The binder, a nanobody, covers a patch of strands on an FeS cluster biogenesis domain-containing protein from unclassified Bacillota, along with a neighbouring helix and loops. Every structure and binding effect described here is a prediction, and nothing has been measured.

Target sequence: MRITDNAKIVLQKVMLENERDCLWVGLQETCCGTSISVALAIAAEDDKVIEINGVPVIMQLEAVERADSIEIDEKDGQLFFNDTQAADCANCSH

Starting nanobody, our lead to begin with: QVQLVESGGGLVQAGGSLKVSCAASGRGFLLPHMAWFRQAPGKEREFVSGIRWDGIARYADSVKGRFTISRDNTKNTVSLQMDSLKPEDTAVYYCAANPDLFNESFEEGGFHYWGQGTQVTVSS

In silico complex, binder last:
Amino acid sequence: MRITDNAKIVLQKVMLENERDCLWVGLQETCCGTSISVALAIAAEDDKVIEINGVPVIMQLEAVERADSIEIDEKDGQLFFNDTQAADCANCSH
Amino acid sequence: QVQLVESGGGLVQAGGSLKVSCAASGRGFLLPHMAWFRQAPGKEREFVSGIRWDGIARYADSVKGRFTISRDNTKNTVSLQMDSLKPEDTAVYYCAANPDLFNESFEEGGFHYWGQGTQVTVSS
């Protein structure tokens, strides 16, 4: 997983403003199957925290492989991620 | 990893007021989207109100002007102030939350954490 310098600035601001200290990255079930989920969190004593571009991250073991295709970026003050292996989910609302 | 516990439900007469609250515990996620849903006997669960981490709120048309949602991001609590209550507001009220930073939808399928519900009964 990559985090751009612009995304880092926004993430650090949001973490500080909301008293969170890391990203949490895992998998979640959607109507289209399993996807990457990214949350802001507070690291517990037993969490394994890694750093990505100076951002603390709790990476769930099951998410490690899928997260390799993810880049977190910023545009116009909004965080988003680029996913080079994203599945097409055109039928989720049917 | 997150537990939601509702409180504040009860019996109230029509035209009265009640406040329900929801506290999140467990992992300290920022919950970007928190919401209230309700389910009346024999009906499908429906959206009542939702609130973003930045305080932007949404309301179902049936409750606009009567219900006010608020939140405390530091403690991950959300509250729903219900005024001018009607018998048709009688339902189990569920708290819901989604920790996903990038999912901005208030659709029911977007919420991963749900509370046990709290009963609100409005008598005529």

Residues are numbered sequentially along each chain, without an antibody numbering scheme.

## Leucine at 112

The binder's H112, in CDR3, hydrogen-bonds to the target's Q28 and rests against it. If we change H to L at position 112, is the complex more or less stable? About equally stable, by prediction, so the lead stands. Leucine makes no lasting contact, which suggests that the histidine's hold is worth little.

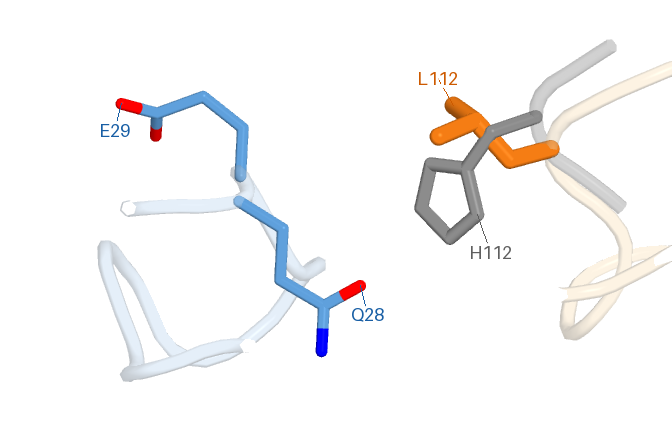
H to L at position 112 near the target's Q28 and E29, with the old side chain gray, the new one orange and target residues blue. The close-ups each come from a single predicted structure, whose polar contacts are dashed; only those that persist from model to model count as bonds in the text.

## Tyrosine at 98

In CDR3, N98 only grazes the target's Q28. Is N to Y at position 98 favourable or unfavourable for binding? Neither: it is predicted to be neutral, and we keep the current lead. The mutant cannot be placed reliably, so what the ring touches is unknown.

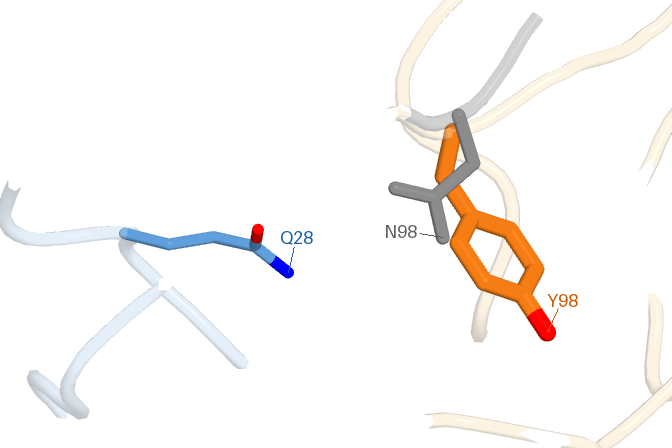
N to Y at position 98 beside the target's Q28.

## Asparagine at 27

R27, in CDR1, lies against the target's W24 and forms a salt bridge with its D47. After R to N at position 27, does binding go down? No, predicted binding stays level, and the lead is unchanged. Asparagine has no charge to offer, so the bridge may be dispensable, though this mutant's pose is uncertain.

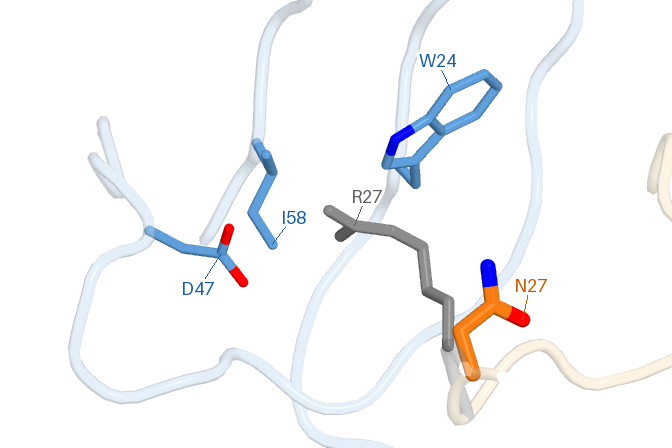
R to N at position 27 with the target's W24, D47 and I58.

## Alanine at 32

P32, also in CDR1, has no steady contact with the target. Consider P to A at position 32: does binding drop? No, it is predicted to climb sharply, and this mutant becomes the current lead.

Alanine makes no steady contact either. Elsewhere, the binder's D100 settles against the target's S37, while its F29 leaves the target's A39. These small changes hardly explain the gain; perhaps removing proline's ring lets the loop take a more suitable shape.

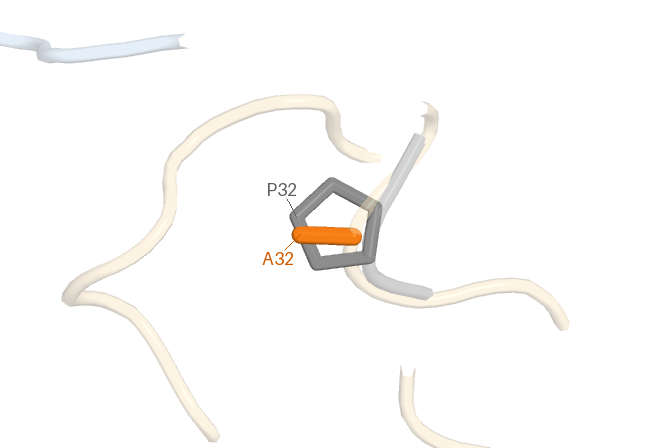
P to A at position 32, with no target residue near enough to draw.

## Proline at 28

The backbone of the binder's G28, in CDR1, hydrogen-bonds to the target's R20. Is complex formation favoured or disfavoured by G to P at position 28? Strongly disfavoured, the prediction says, so the mutation is dropped. No trustworthy pose emerges. Proline restricts the backbone and lacks an amide hydrogen, either of which could disturb this stretch of loop.

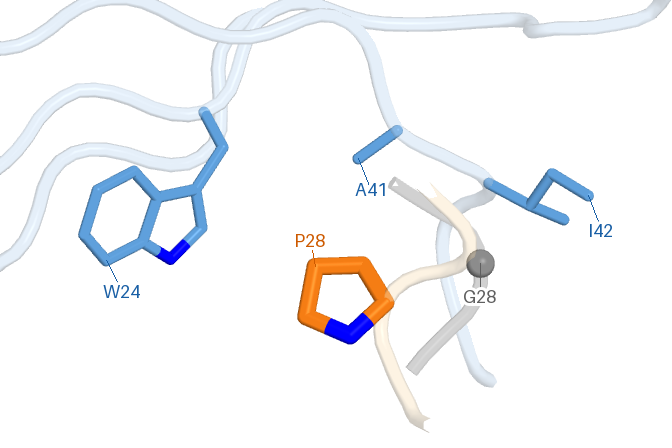
G to P at position 28, laid onto the earlier pose, with the target's W24, A41 and I42.

## Tyrosine at 30

L30, in CDR1, nestles against the target's N18, R20 and L40, and shares a backbone hydrogen bond with L40. Will the mutant with L to Y at position 30 bind worse? Yes, it is predicted to bind far worse, and leucine stays. Tyrosine keeps all the same contacts, so they do not explain the loss. Its larger, rigid ring may simply fit the space poorly.

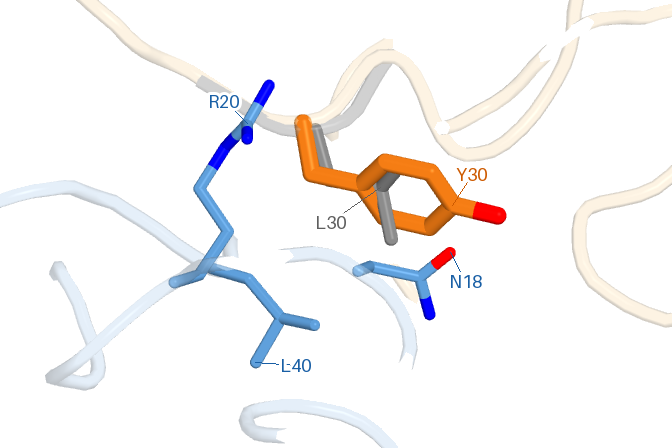
L to Y at position 30 among the target's N18, R20 and L40.

## Tyrosine at 27

In the current lead, the binder's R27 has its salt bridge to the target's D47. If we change R to Y at position 27, is the complex more or less stable? Its computed stability is about the same, and we keep arginine.

Tyrosine finds no steady partner, but the binder's F29 and L101 now touch the target's A39, and its framework residue N73 leans on the target's N18. As with asparagine, the bridge appears expendable, although here the new packing may compensate.

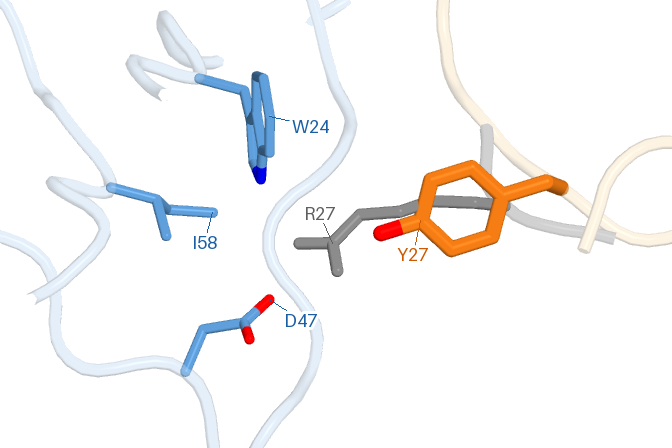
R to Y at position 27 with the target's W24, D47 and I58.

## Methionine at 100

D100, in CDR3, hydrogen-bonds to the target's Q28 and sits against its S37. Is D to M at position 100 favourable or unfavourable? Unfavourable for predicted binding, so the lead stands. Methionine holds no steady contact, the pose shifts, and the binder's L101 loses its packing with the target's L40. A greasy side chain seems a poor substitute at this polar spot.

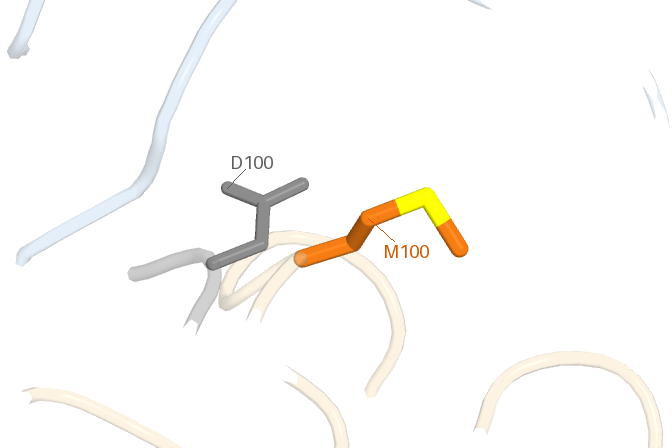
D to M at position 100, with the old binder laid onto the new pose and no target residue within drawing range.

## Asparagine at 100

Asparagine has nearly the shape of the binder's D100, which touches the target's Q28 and S37, but carries no charge. After D to N at position 100, does binding go down? Yes, predicted binding falls steeply, and aspartate stays. Without a dependable pose we can only infer why: the charged carboxylate, a strong hydrogen-bond acceptor, may matter more than size or polarity alone.

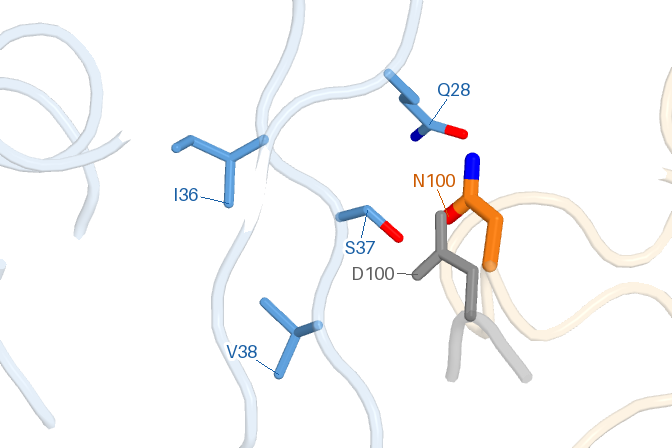
D to N at position 100, laid onto the earlier pose, with the target's Q28, I36, S37 and V38.

## Isoleucine at 33

H33, in CDR1, makes no lasting contact with the target. Take H to I at position 33: does binding drop? No, it is expected to rise, and this mutant takes over as the current lead.

Isoleucine also stays off the target. The binder's F29 regains the target's A39 and its H112 packs against the target's Q28, while D100 loses its packing with the target's S37. The effect is probably indirect, perhaps through how the loops are supported.

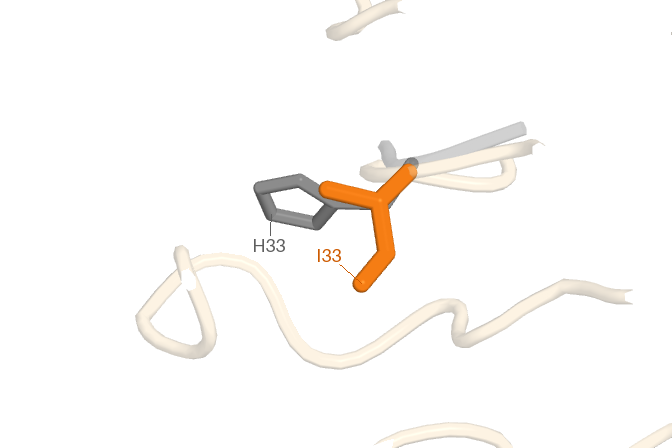
H to I at position 33, where no target residue is close enough to show.

## Serine at 112

The binder's H112 rests on the target's Q28 and hydrogen-bonds to it. Is complex formation favoured or disfavoured by H to S at position 112? Neither, by prediction, and the lead is unchanged. Serine, like leucine, gives up the contact at no evident cost, so this position seems to contribute little.

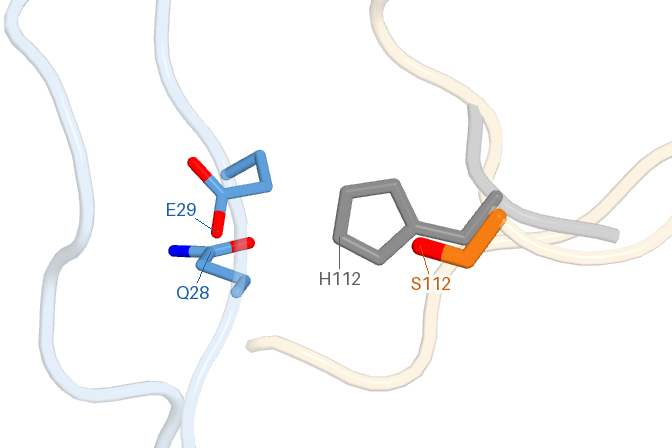
H to S at position 112 near the target's Q28 and E29.

## Valine, glutamine and tyrosine together

This mutant combines G to V at position 28, D to Q at position 100 and F to Y at position 102. The binder's G28 and D100 hydrogen-bond to the target's R20 and Q28 respectively, and F102, in CDR3, fits among the target's V38, I72, L79, F80 and F81. Will it bind worse? Yes, far worse by prediction, and none of these mutations is kept.

Valine merely brushes the target's R20, L40, A41 and I42, and glutamine its I36 and V38. Tyrosine retains only the target's L79 and F81. The binder's R27 and L101 pick up the target's W24 and L79 respectively. Lost hydrogen bonds or a hydroxyl in a hydrophobic site could be responsible, but we cannot single out one mutation.

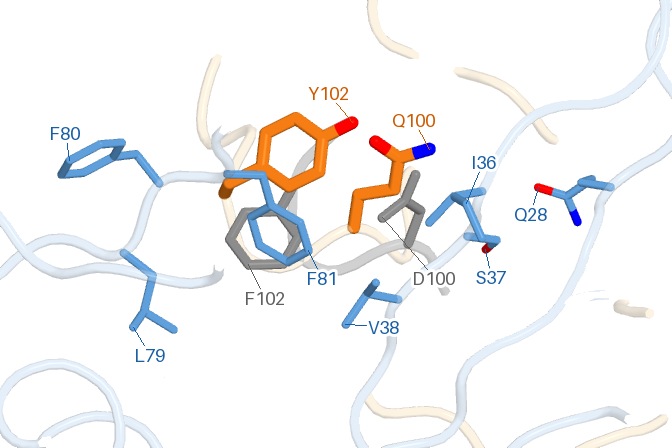
F to Y at position 102 and D to Q at position 100, with the target's Q28, I36, S37, V38, L79, F80 and F81.

## Glutamine at 28

The binder's G28 meets the target's R20 through its backbone. If we change G to Q at position 28, is the complex more or less stable? About equally stable in the model, so the lead stands. Glutamine preserves that hydrogen bond and reaches the target's I42, while the binder's R27 touches the target's W24. There seems to be room for a side chain if the backbone can still bond.

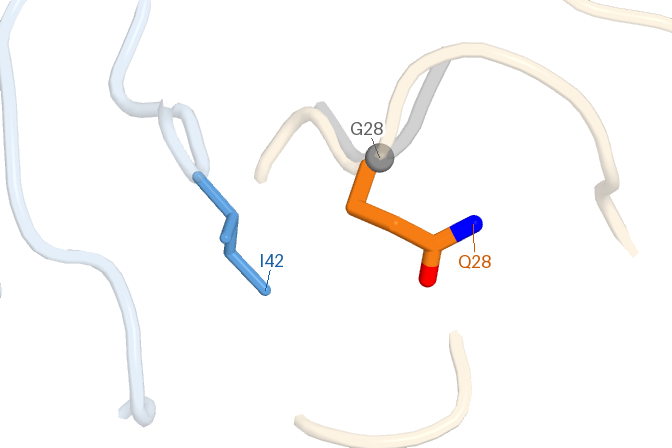
G to Q at position 28 beside the target's I42.

## Two arginines and a threonine

Here we make G to R at position 28, P to R at position 99 and D to T at position 100. The binder's G28 bonds to the target's R20, P99 in CDR3 skims the target's V38 and A39, and D100 bonds to the target's Q28. Is the combination favourable or unfavourable? Favourable for predicted binding, and it becomes the current lead.

The binder's R28 forms a backbone hydrogen bond with the target's I42 and takes over the D47 salt bridge from R27. R99 lies on the target's W24 and A39, and T100 packs against and hydrogen-bonds to the target's S37. R27 turns to a salt bridge with the target's E19 and a backbone bond to its R20, despite the nearby like charge. F29 loses its bond to that R20, and L30 leaves the target's N18. The added contacts plausibly outweigh the losses, but this mutant cannot apportion the credit.

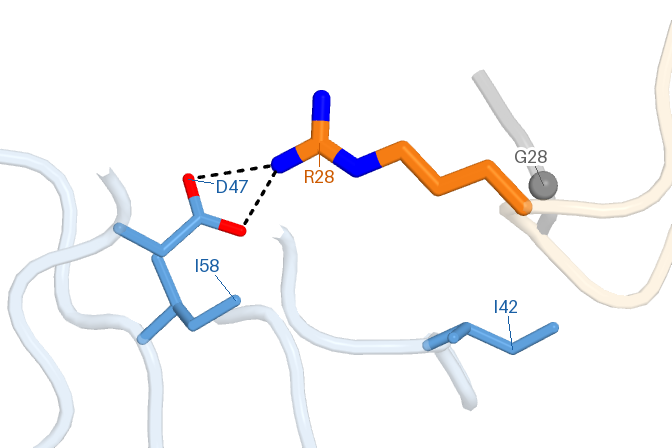
G to R at position 28 with the target's I42, D47 and I58.

## Aspartate at 100

The binder's T100 touches and hydrogen-bonds to the target's S37. After T to D at position 100, does binding go down? No, it is predicted to go up, and this mutant is now the current lead.

Aspartate restores the hydrogen bond to the target's Q28 while still resting on S37, again suggesting that a short carboxylate suits this spot. The previous gain therefore probably comes from one or both arginines.

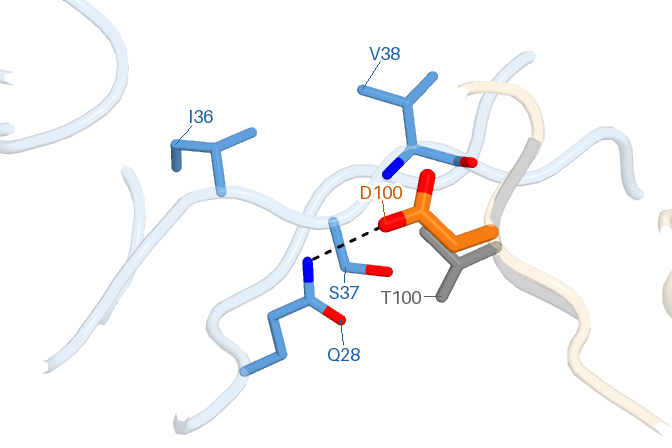
T to D at position 100 with the target's Q28, I36, S37 and V38.

## Asparagine at 54

D54, in CDR2, has no steady target contact. Consider D to N at position 54: does binding drop? No, predicted binding holds steady, and we keep aspartate. Asparagine also stays clear of the target, so the charge here probably matters little.

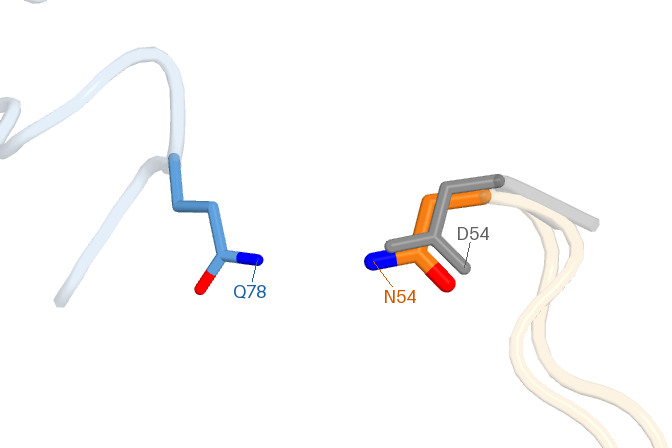
D to N at position 54 near the target's Q78.

## What this target wants

The best design carries G to R at position 28, P to A at position 32, H to I at position 33 and P to R at position 99. It is predicted to bind far better than the starting nanobody, with a confidently modelled interface.

Its sequence: QVQLVESGGGLVQAGGSLKVSCAASGRRFLLAIMAWFRQAPGKEREFVSGIRWDGIARYADSVKGRFTISRDNTKNTVSLQMDSLKPEDTAVYYCAANRDLFNESFEEGGFHYWGQGTQVTVSS

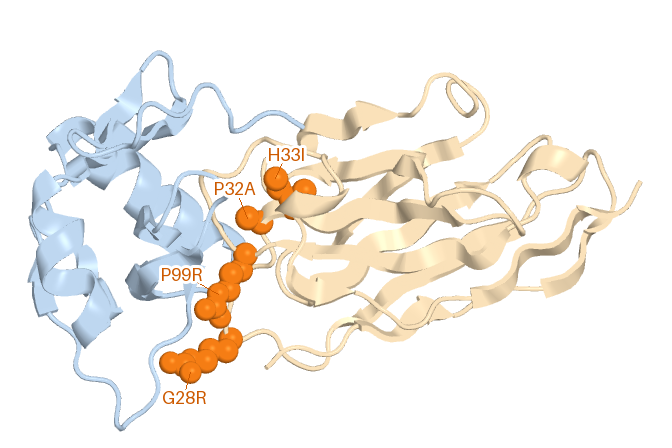
The whole final complex, with the target pale blue, the binder pale orange and side chains that differ from the start as orange spheres.

In CDR3, the predictions favor aspartate at 100, facing the target's Q28 and S37. Beside it, L101 bonds to the backbone of the target's V38 and F102 fills the hydrophobic site around L79 and F81, though neither is tested alone. In CDR1, they favor leucine at 30 against the target's R20 and L40, with aromatic F29 resting on the target's W24 and A41. The binder's framework residues N73, T74 and N76 add hydrogen bonds to the target's R20.

Arginines at 28 and 99 are favored as a pair, reaching the target's D47 and W24 respectively. So are alanine at 32 and isoleucine at 33, which seem to act without touching the target. Binder positions 27, 54, 98 and 112 tolerate the substitutions tried. The predictions argue against proline at 28, tyrosine at 30, and replacing the aspartate at 100, even with asparagine.